The target is the AsnC/Lrp ligand binding domain-containing transcription regulator from Candidatus Woesearchaeota, and the sequence used here may be just one domain of the protein.

Target sequence: MLEKLIEVKKMNAYVLLSLVDASEREILNEFLDMPEVEDAHILFGEWDLILKIKGENPDAIATFVMDKVRKRDGVELTSTLIVAK

The starting binder is a 122-residue nanobody (VHH): QVQLVESGGGSVQAGGSLRLSCAASGSGFRLEIMGWYRQAPGKQRELVAAISDTGSTKYADFVKGRFTISRDNAKNTVYLQMNSLKPEDTAVYYCKAIAVSLADPNYYRAYWGQGTQVTVSS

A model of the two together, with the target as the first chain:
Amino acid sequence: MLEKLIEVKKMNAYVLLSLVDASEREILNEFLDMPEVEDAHILFGEWDLILKIKGENPDAIATFVMDKVRKRDGVELTSTLIVAK
Amino acid sequence: QVQLVESGGGSVQAGGSLRLSCAASGSGFRLEIMGWYRQAPGKQRELVAAISDTGSTKYADFVKGRFTISRDNAKNTVYLQMNSLKPEDTAVYYCKAIAVSLADPNYYRAYWGQGTQVTVSS
């Protein structure tokens, strides 16, 4: 029987990024320094990076993407995919 | 996967010193960057210091030469020597590593320790 635990479970989202005139590894490492970012892949094709991020709710995720991801020089486009539960 | 275990936290008087250690264990990853973050009550987590696998370092402005980060790559261990401690340094200190997968060198992951409390009394 599961005991009641006080734990705030954050939701996951994936953010696809396209970059322009920027080092993929450098930008990826900068994002991984942020507590919201759990892991990342460098991609081949239309998108350059995918980040796995955590947030309290969809608004927190959207705010993080707008304020921290899209504002980084070298980030051209983003697409946010919130994990369905 | 990687596990990070911190040690060396505790209570000291202002002006004192502490040395934090963080040992990484696990396989399948190379640790590209290791570092220390801190979080005081009511504040956001902030970088303290980071060090790359080649020895390049970065320090937050508030460190002002009081802390020194170092790394033993053979032991996958990072250290933070904290001197001239002030009450405002009171926080939970977290070890962090950025790891790149050996099987998929395009895959990067951040690992965090559980944190160790540092308390500096006036």

Residues are numbered sequentially along each chain, not by an antibody scheme. The target's site spans a helix (Arg25, Leu28, Asn29, Leu32, Asp33), a loop (Met34, Pro35, Val37) and a strand (Glu38 to Ile42). The binder's CDR3 pairs backbone to backbone with the strand, while its CDR1 meets the helix and its framework reaches Asp33 and Pro35.

Every structure here is computed, and every binding outcome is inferred from those structures rather than measured. Each design is made from, and compared with, the best so far, called the parent sequence.

## Design 1: Y107F

Y107F likely disfavors complex formation. In the parent sequence, CDR3 residue Tyr107 lies against the target's Asp39 and His41 and hydrogen-bonds to Asp39. Phenylalanine keeps the ring but lacks the hydroxyl, and the design has no reliable pose. A purely nonpolar ring seems a poorer match for this polar stretch of strand. Tyr107 stays.

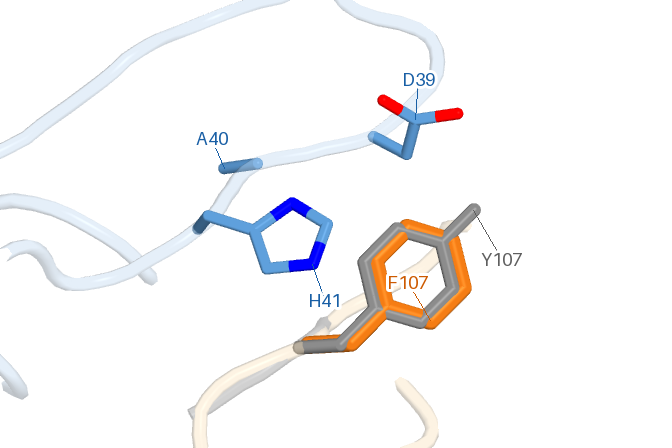
Y107F beside the target's Asp39, Ala40 and His41, with the old side chain gray, the new one orange and target residues blue. Only one of the repeated predictions is pictured each time, with dashes for its possible hydrogen bonds; only those that persist from model to model count as bonds in the text.

## Design 2: K96H

Upon K96H, the complex is predicted to form much less readily. Lys96, at the base of CDR3, hydrogen-bonds to the backbone of the target's Leu32 and Asp33 and forms a salt bridge with Asp33. Histidine is shorter and mostly uncharged, so it probably cannot replace an amine at the end of this helix. No convincing pose emerges, and the change is dropped.

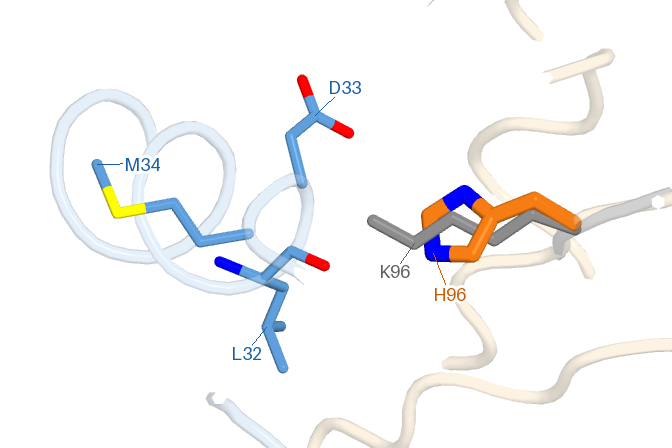
K96H laid onto the parent's pose, near the target's Leu32, Asp33 and Met34.

## Design 3: E32K and K58R

Looking at E32K with K58R, the predicted binding verdict is favorable. In CDR1, Glu32 hydrogen-bonds to the target's Asn29, whereas Lys32 finds no lasting partner. In CDR2, Lys58 has no steady contact, but Arg58 forms a salt bridge with the target's Asp33.

Elsewhere, the binder's Pro105 gains a backbone hydrogen bond to the target's Arg25. The binder's Lys96 loses its salt bridge and packing with Asp33, and its Tyr37 loses a hydrogen bond to that residue. The new salt bridge and the more positive charge may suit this acidic site, but neither change is tested alone. Both enter the parent sequence.

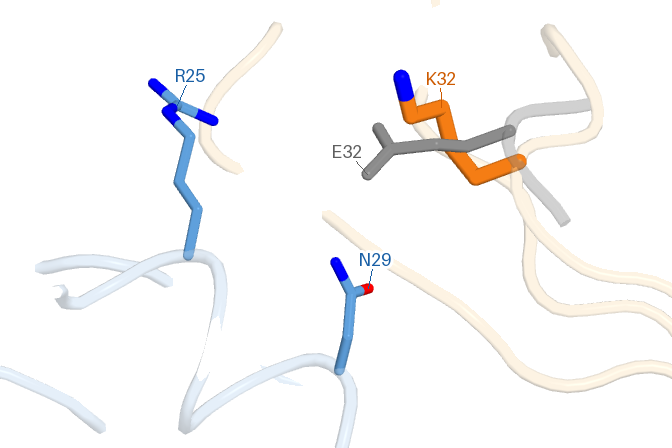
E32K with the target's Arg25 and Asn29.

## Design 4: Y108V

If the binder carries Y108V, it is expected to bind the target far less strongly. CDR3 residue Tyr108 links the target's helix and strand: it rests on Leu28 and Leu32, hydrogen-bonds to Arg25, and pairs its backbone with Ala40. Valine is probably too short to cover the leucines and has no polar group for Arg25. The model cannot place this binder with confidence, and Tyr108 is retained.

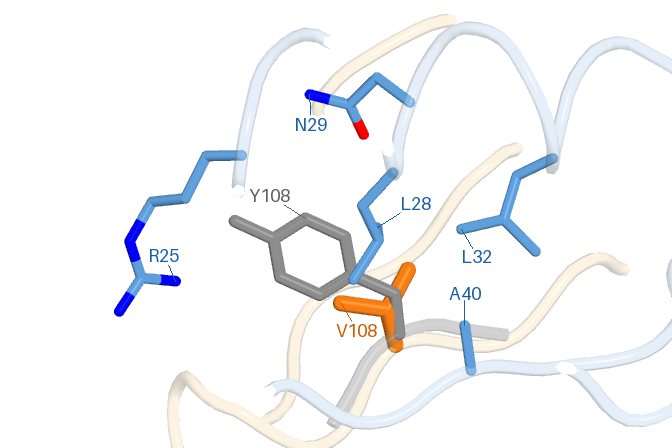
Y108V laid onto the parent's pose, among the target's Arg25, Leu28, Asn29, Leu32 and Ala40.

## Design 5: N106G and Y108F

Together, N106G and Y108F likely disfavor complex formation to a large degree. CDR3 residue Asn106 hydrogen-bonds to the target's Arg25, sits against Ile42 and pairs with its backbone. Glycine removes that side chain and loosens the loop, while Phe108 lacks the tyrosine hydroxyl. Both could weaken the hold on Arg25, but the uncertain pose cannot separate their effects. Neither is kept.

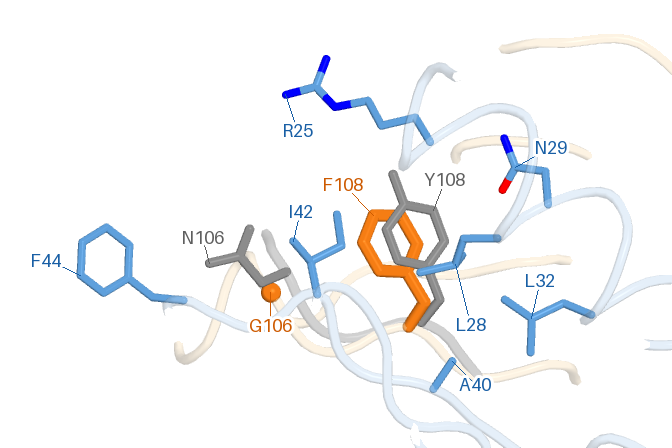
Y108F and N106G with the target's Arg25, Leu28, Asn29, Leu32, Ala40, Ile42 and Phe44.

## Design 6: P105W and Y108Q

Upon P105W and Y108Q, the modelled complex forms far less readily. Pro105 stiffens CDR3 where its backbone bonds to the target's Arg25, and tryptophan trades that constraint for bulk. Gln108 can hydrogen-bond but offers no ring to the target's Leu28 and Leu32. Either could account for the lack of a dependable pose, and both are discarded.

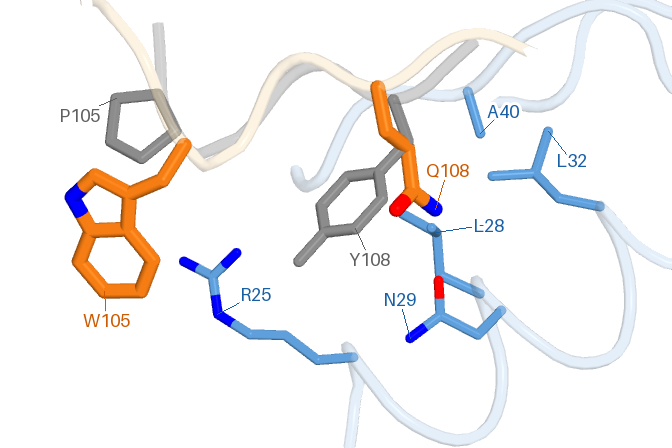
Y108Q and P105W laid onto the parent's pose, near the target's Arg25, Leu28, Asn29, Leu32 and Ala40.

## Design 7: Y107K and Y108K

For Y107K with Y108K, the computed verdict is strongly unfavorable. Both CDR3 rings give way to flexible, charged chains, and no clear pose remains. Lys107 could in principle pair with the target's Asp39, but Lys108 would bring positive charge close to its leucines and Arg25. Added positive charge apparently does not make up for losing the two tyrosines, which stay in the parent sequence.

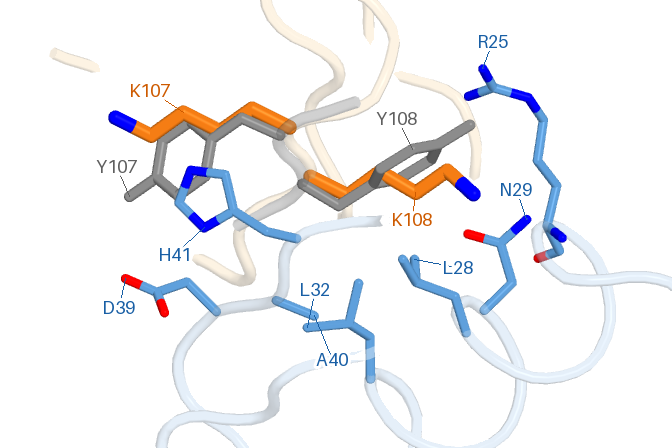
Y108K and Y107K laid onto the parent's pose, with the target's Arg25, Leu28, Asn29, Leu32, Asp39, Ala40 and His41.

## Design 8: Y108L

With Y108L, the binder is predicted to bind much less strongly. Leucine is larger than valine and a natural partner for the target's Leu28 and Leu32, yet its pose is also unresolved. Hydrophobicity alone therefore seems insufficient: tyrosine's flat ring, its reach to Arg25, or both may be needed. The change is dropped.

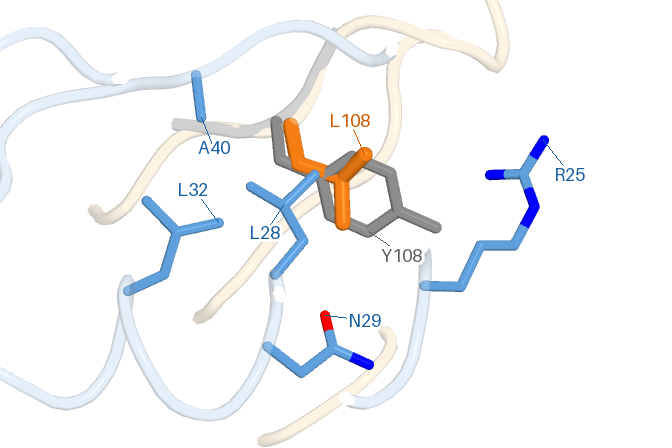
Y108L among the target's Arg25, Leu28, Asn29, Leu32 and Ala40.

## Design 9: Y107H

Y107H likely disfavors complex formation markedly. Histidine is aromatic and can donate a hydrogen bond, but it is shorter than tyrosine. It may be unable to reach the target's Asp39 while also lying against His41, although the pose is too uncertain to confirm this. The parent sequence is unchanged.

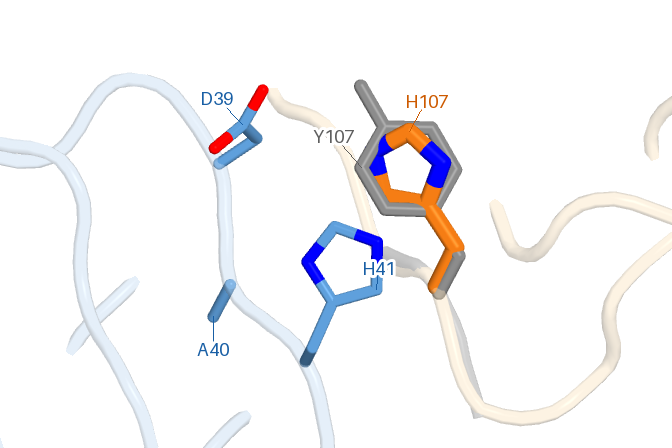
Y107H beside the target's Asp39, Ala40 and His41.

## Design 10: D104Q and Y108D

Upon D104Q and Y108D, the complex is expected to form much less readily, and no trustworthy pose is found. CDR3 residue Asp104 only grazes the target's His41, so its replacement has little contact to lose. Asp108 would put a small, charged group where a ring covers the target's leucines. That is the likelier cause, given the single changes at 108, but D104Q is not tested separately. Neither is kept.

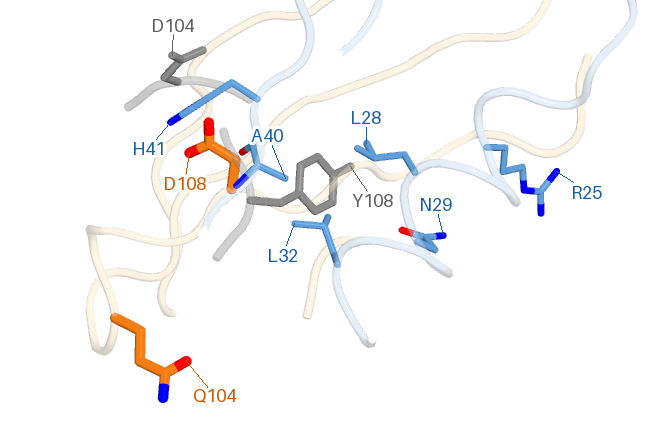
Y108D and D104Q with the target's Arg25, Leu28, Asn29, Leu32, Ala40 and His41.

## Design 11: Y107I

Looking at Y107I, the predicted verdict is decidedly unfavorable. Isoleucine suits a strand backbone, but it offers neither a ring for the target's His41 nor a hydrogen-bonding side chain for Asp39. The binder has no settled pose. Alongside the phenylalanine and histidine results, this suggests that the position needs both tyrosine's shape and its hydroxyl, and Tyr107 remains.

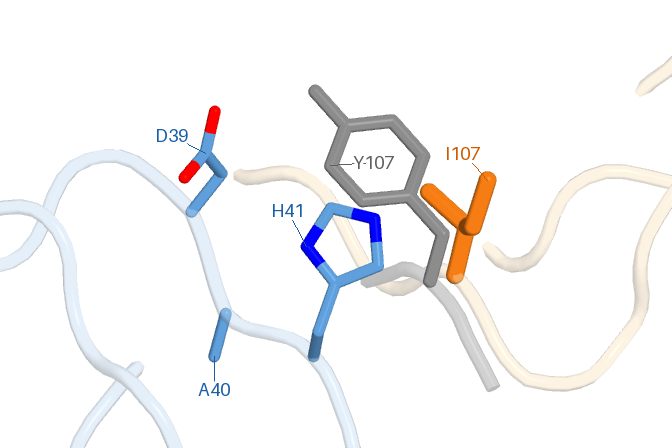
Y107I laid onto the parent's pose, by the target's Asp39, Ala40 and His41.

## Design 12: I33T

If the binder is changed by I33T, it is predicted to bind more strongly. CDR1 residue Ile33 leans on the target's Asn29, while Thr33 gives up that contact and only brushes Asp33. A smaller, polar side chain may sit more comfortably by this polar part of the helix, but the contacts do not explain the gain. Thr33 joins the parent sequence.

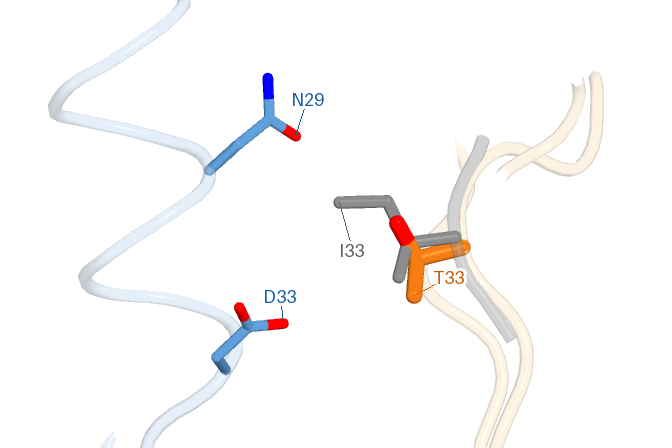
I33T with the target's Asn29 and Asp33.

## Design 13: N106G

N106G on its own likely disfavors complex formation strongly. Asn106 engages the target's Arg25 and Ile42, and with glycine no credible pose is left. Glycine can still make backbone hydrogen bonds, so the lost side chain or the added flexibility is the probable cause. This change could account for the outcome of design 5, leaving the effect of Y108F open. Asn106 stays.

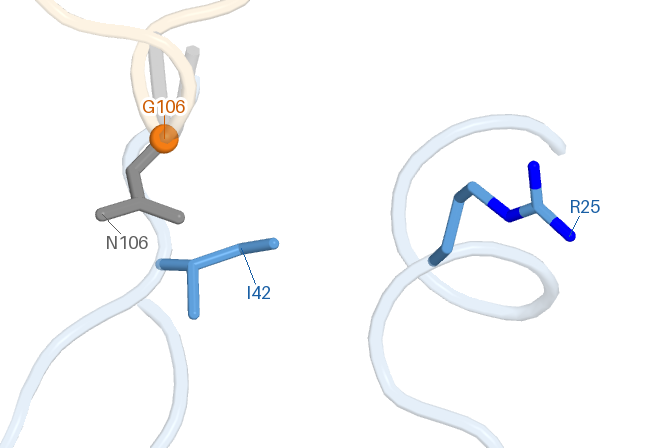
N106G near the target's Arg25 and Ile42.

## Design 14: T54S and D104N

Upon T54S and D104N, the modelled complex forms about as readily as before. Neither threonine nor serine at CDR2 position 54 makes steady contact with the target. Asn104, like Asp104, only skims the target's His41. Conservative changes at the margin seem to be tolerated, but the pair brings no clear gain and is not carried forward.

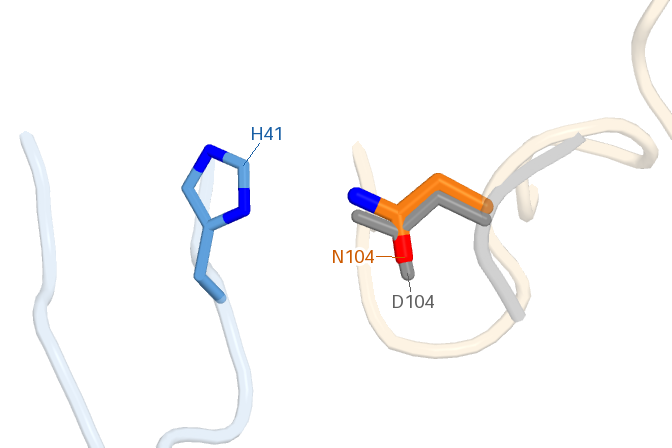
D104N beside the target's His41.

## Design 15: L31P and D104N

For L31P with D104N, the computed binding verdict is favorable. CDR1 position 31 has no lasting target contact as either leucine or proline, and Asn104 again just grazes the target's His41, so the contacts offer no explanation. Proline may steady CDR1 in a useful shape. The neutral result of design 14 hints that L31P matters more, but it is never tested alone. Both changes enter the parent sequence.

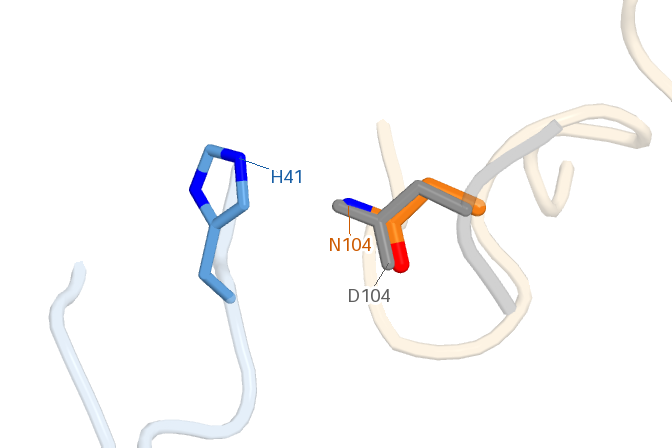
D104N next to the target's His41.

## Design 16: K96H and I98L

If the binder carries K96H and I98L, it is expected to bind far less strongly. In this parent sequence, Lys96 still bonds to the backbone of the target's Leu32 and Asp33, and CDR3 residue Ile98 nestles against both. The design yields no reliable pose. K96H is already costly alone in design 2, so little can be concluded about I98L. Since Lys96 has no salt bridge here, its backbone bonds may be what counts. Both changes are dropped.

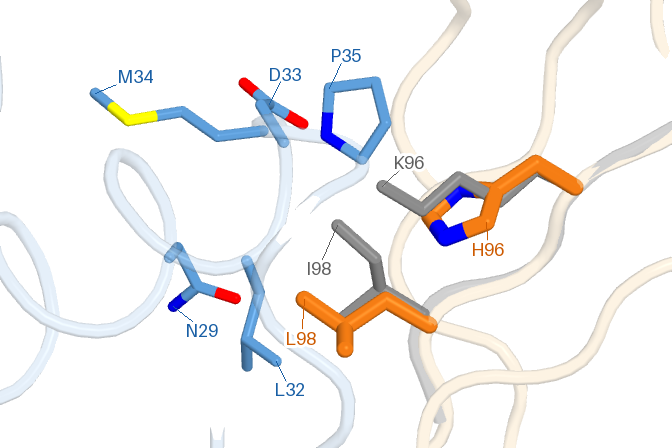
I98L and K96H laid onto the parent's pose, with the target's Asn29, Leu32, Asp33, Met34 and Pro35.

## Design 17: N106Q

N106Q likely disfavors complex formation substantially. Gln106 keeps the backbone pairing and side-chain contact with the target's Ile42 but loses the hydrogen bond to Arg25. The extra methylene probably moves the amide out of position. As with glycine, the result suggests that asparagine's exact reach matters, and the change is not kept.

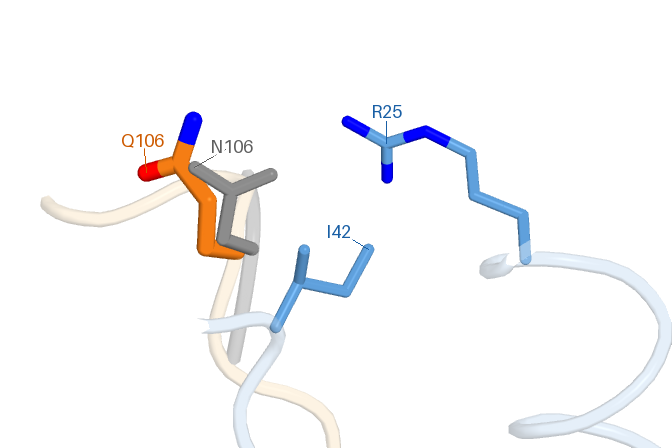
N106Q with the target's Arg25 and Ile42.

## What the target wants

The best sequence overall is design 15, which carries L31P, E32K, I33T, K58R and D104N: QVQLVESGGGSVQAGGSLRLSCAASGSGFRPKTMGWYRQAPGKQRELVAAISDTGSTRYADFVKGRFTISRDNAKNTVYLQMNSLKPEDTAVYYCKAIAVSLANPNYYRAYWGQGTQVTVSS

It is predicted to bind far better than the starting binder, and its modelled interface is of moderate confidence.

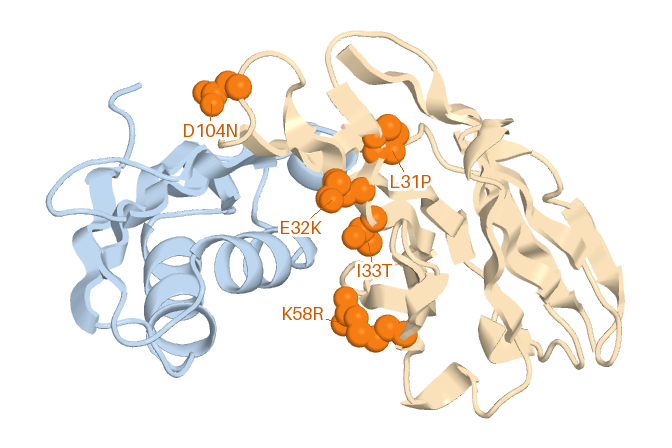
The final complex, with the target pale blue, the binder pale orange and side chains that differ from the start as orange spheres.

The predictions favor a CDR3 that runs along the target's strand, with binder residues 106, 108 and 110 pairing with the backbone of Ile42, Ala40 and Glu38. They favor asparagine at 106 to reach the target's Arg25, tyrosine at 107 for Asp39 and His41, and tyrosine at 108 to cover Leu28 and Leu32 while bonding to Arg25. The binder's Pro105 adds a backbone bond to Arg25.

Around the target's Leu32 and Asp33, the favored binder has Lys96 bonding to the backbone, Ile98 supplying nonpolar contact and Arg58 pairing with the Asp33 carboxylate. Its framework residues Tyr37 and Trp112 rest on the target's Pro35, though neither is varied here.

The predicted gains come from the periphery: a small polar residue at binder position 33, and paired changes at 32 and 58 and at 31 and 104. The predictions argue against histidine at 96, a longer or absent side chain at 106, and aliphatic or charged replacements for the two CDR3 tyrosines. At 107, even phenylalanine and histidine are disfavored.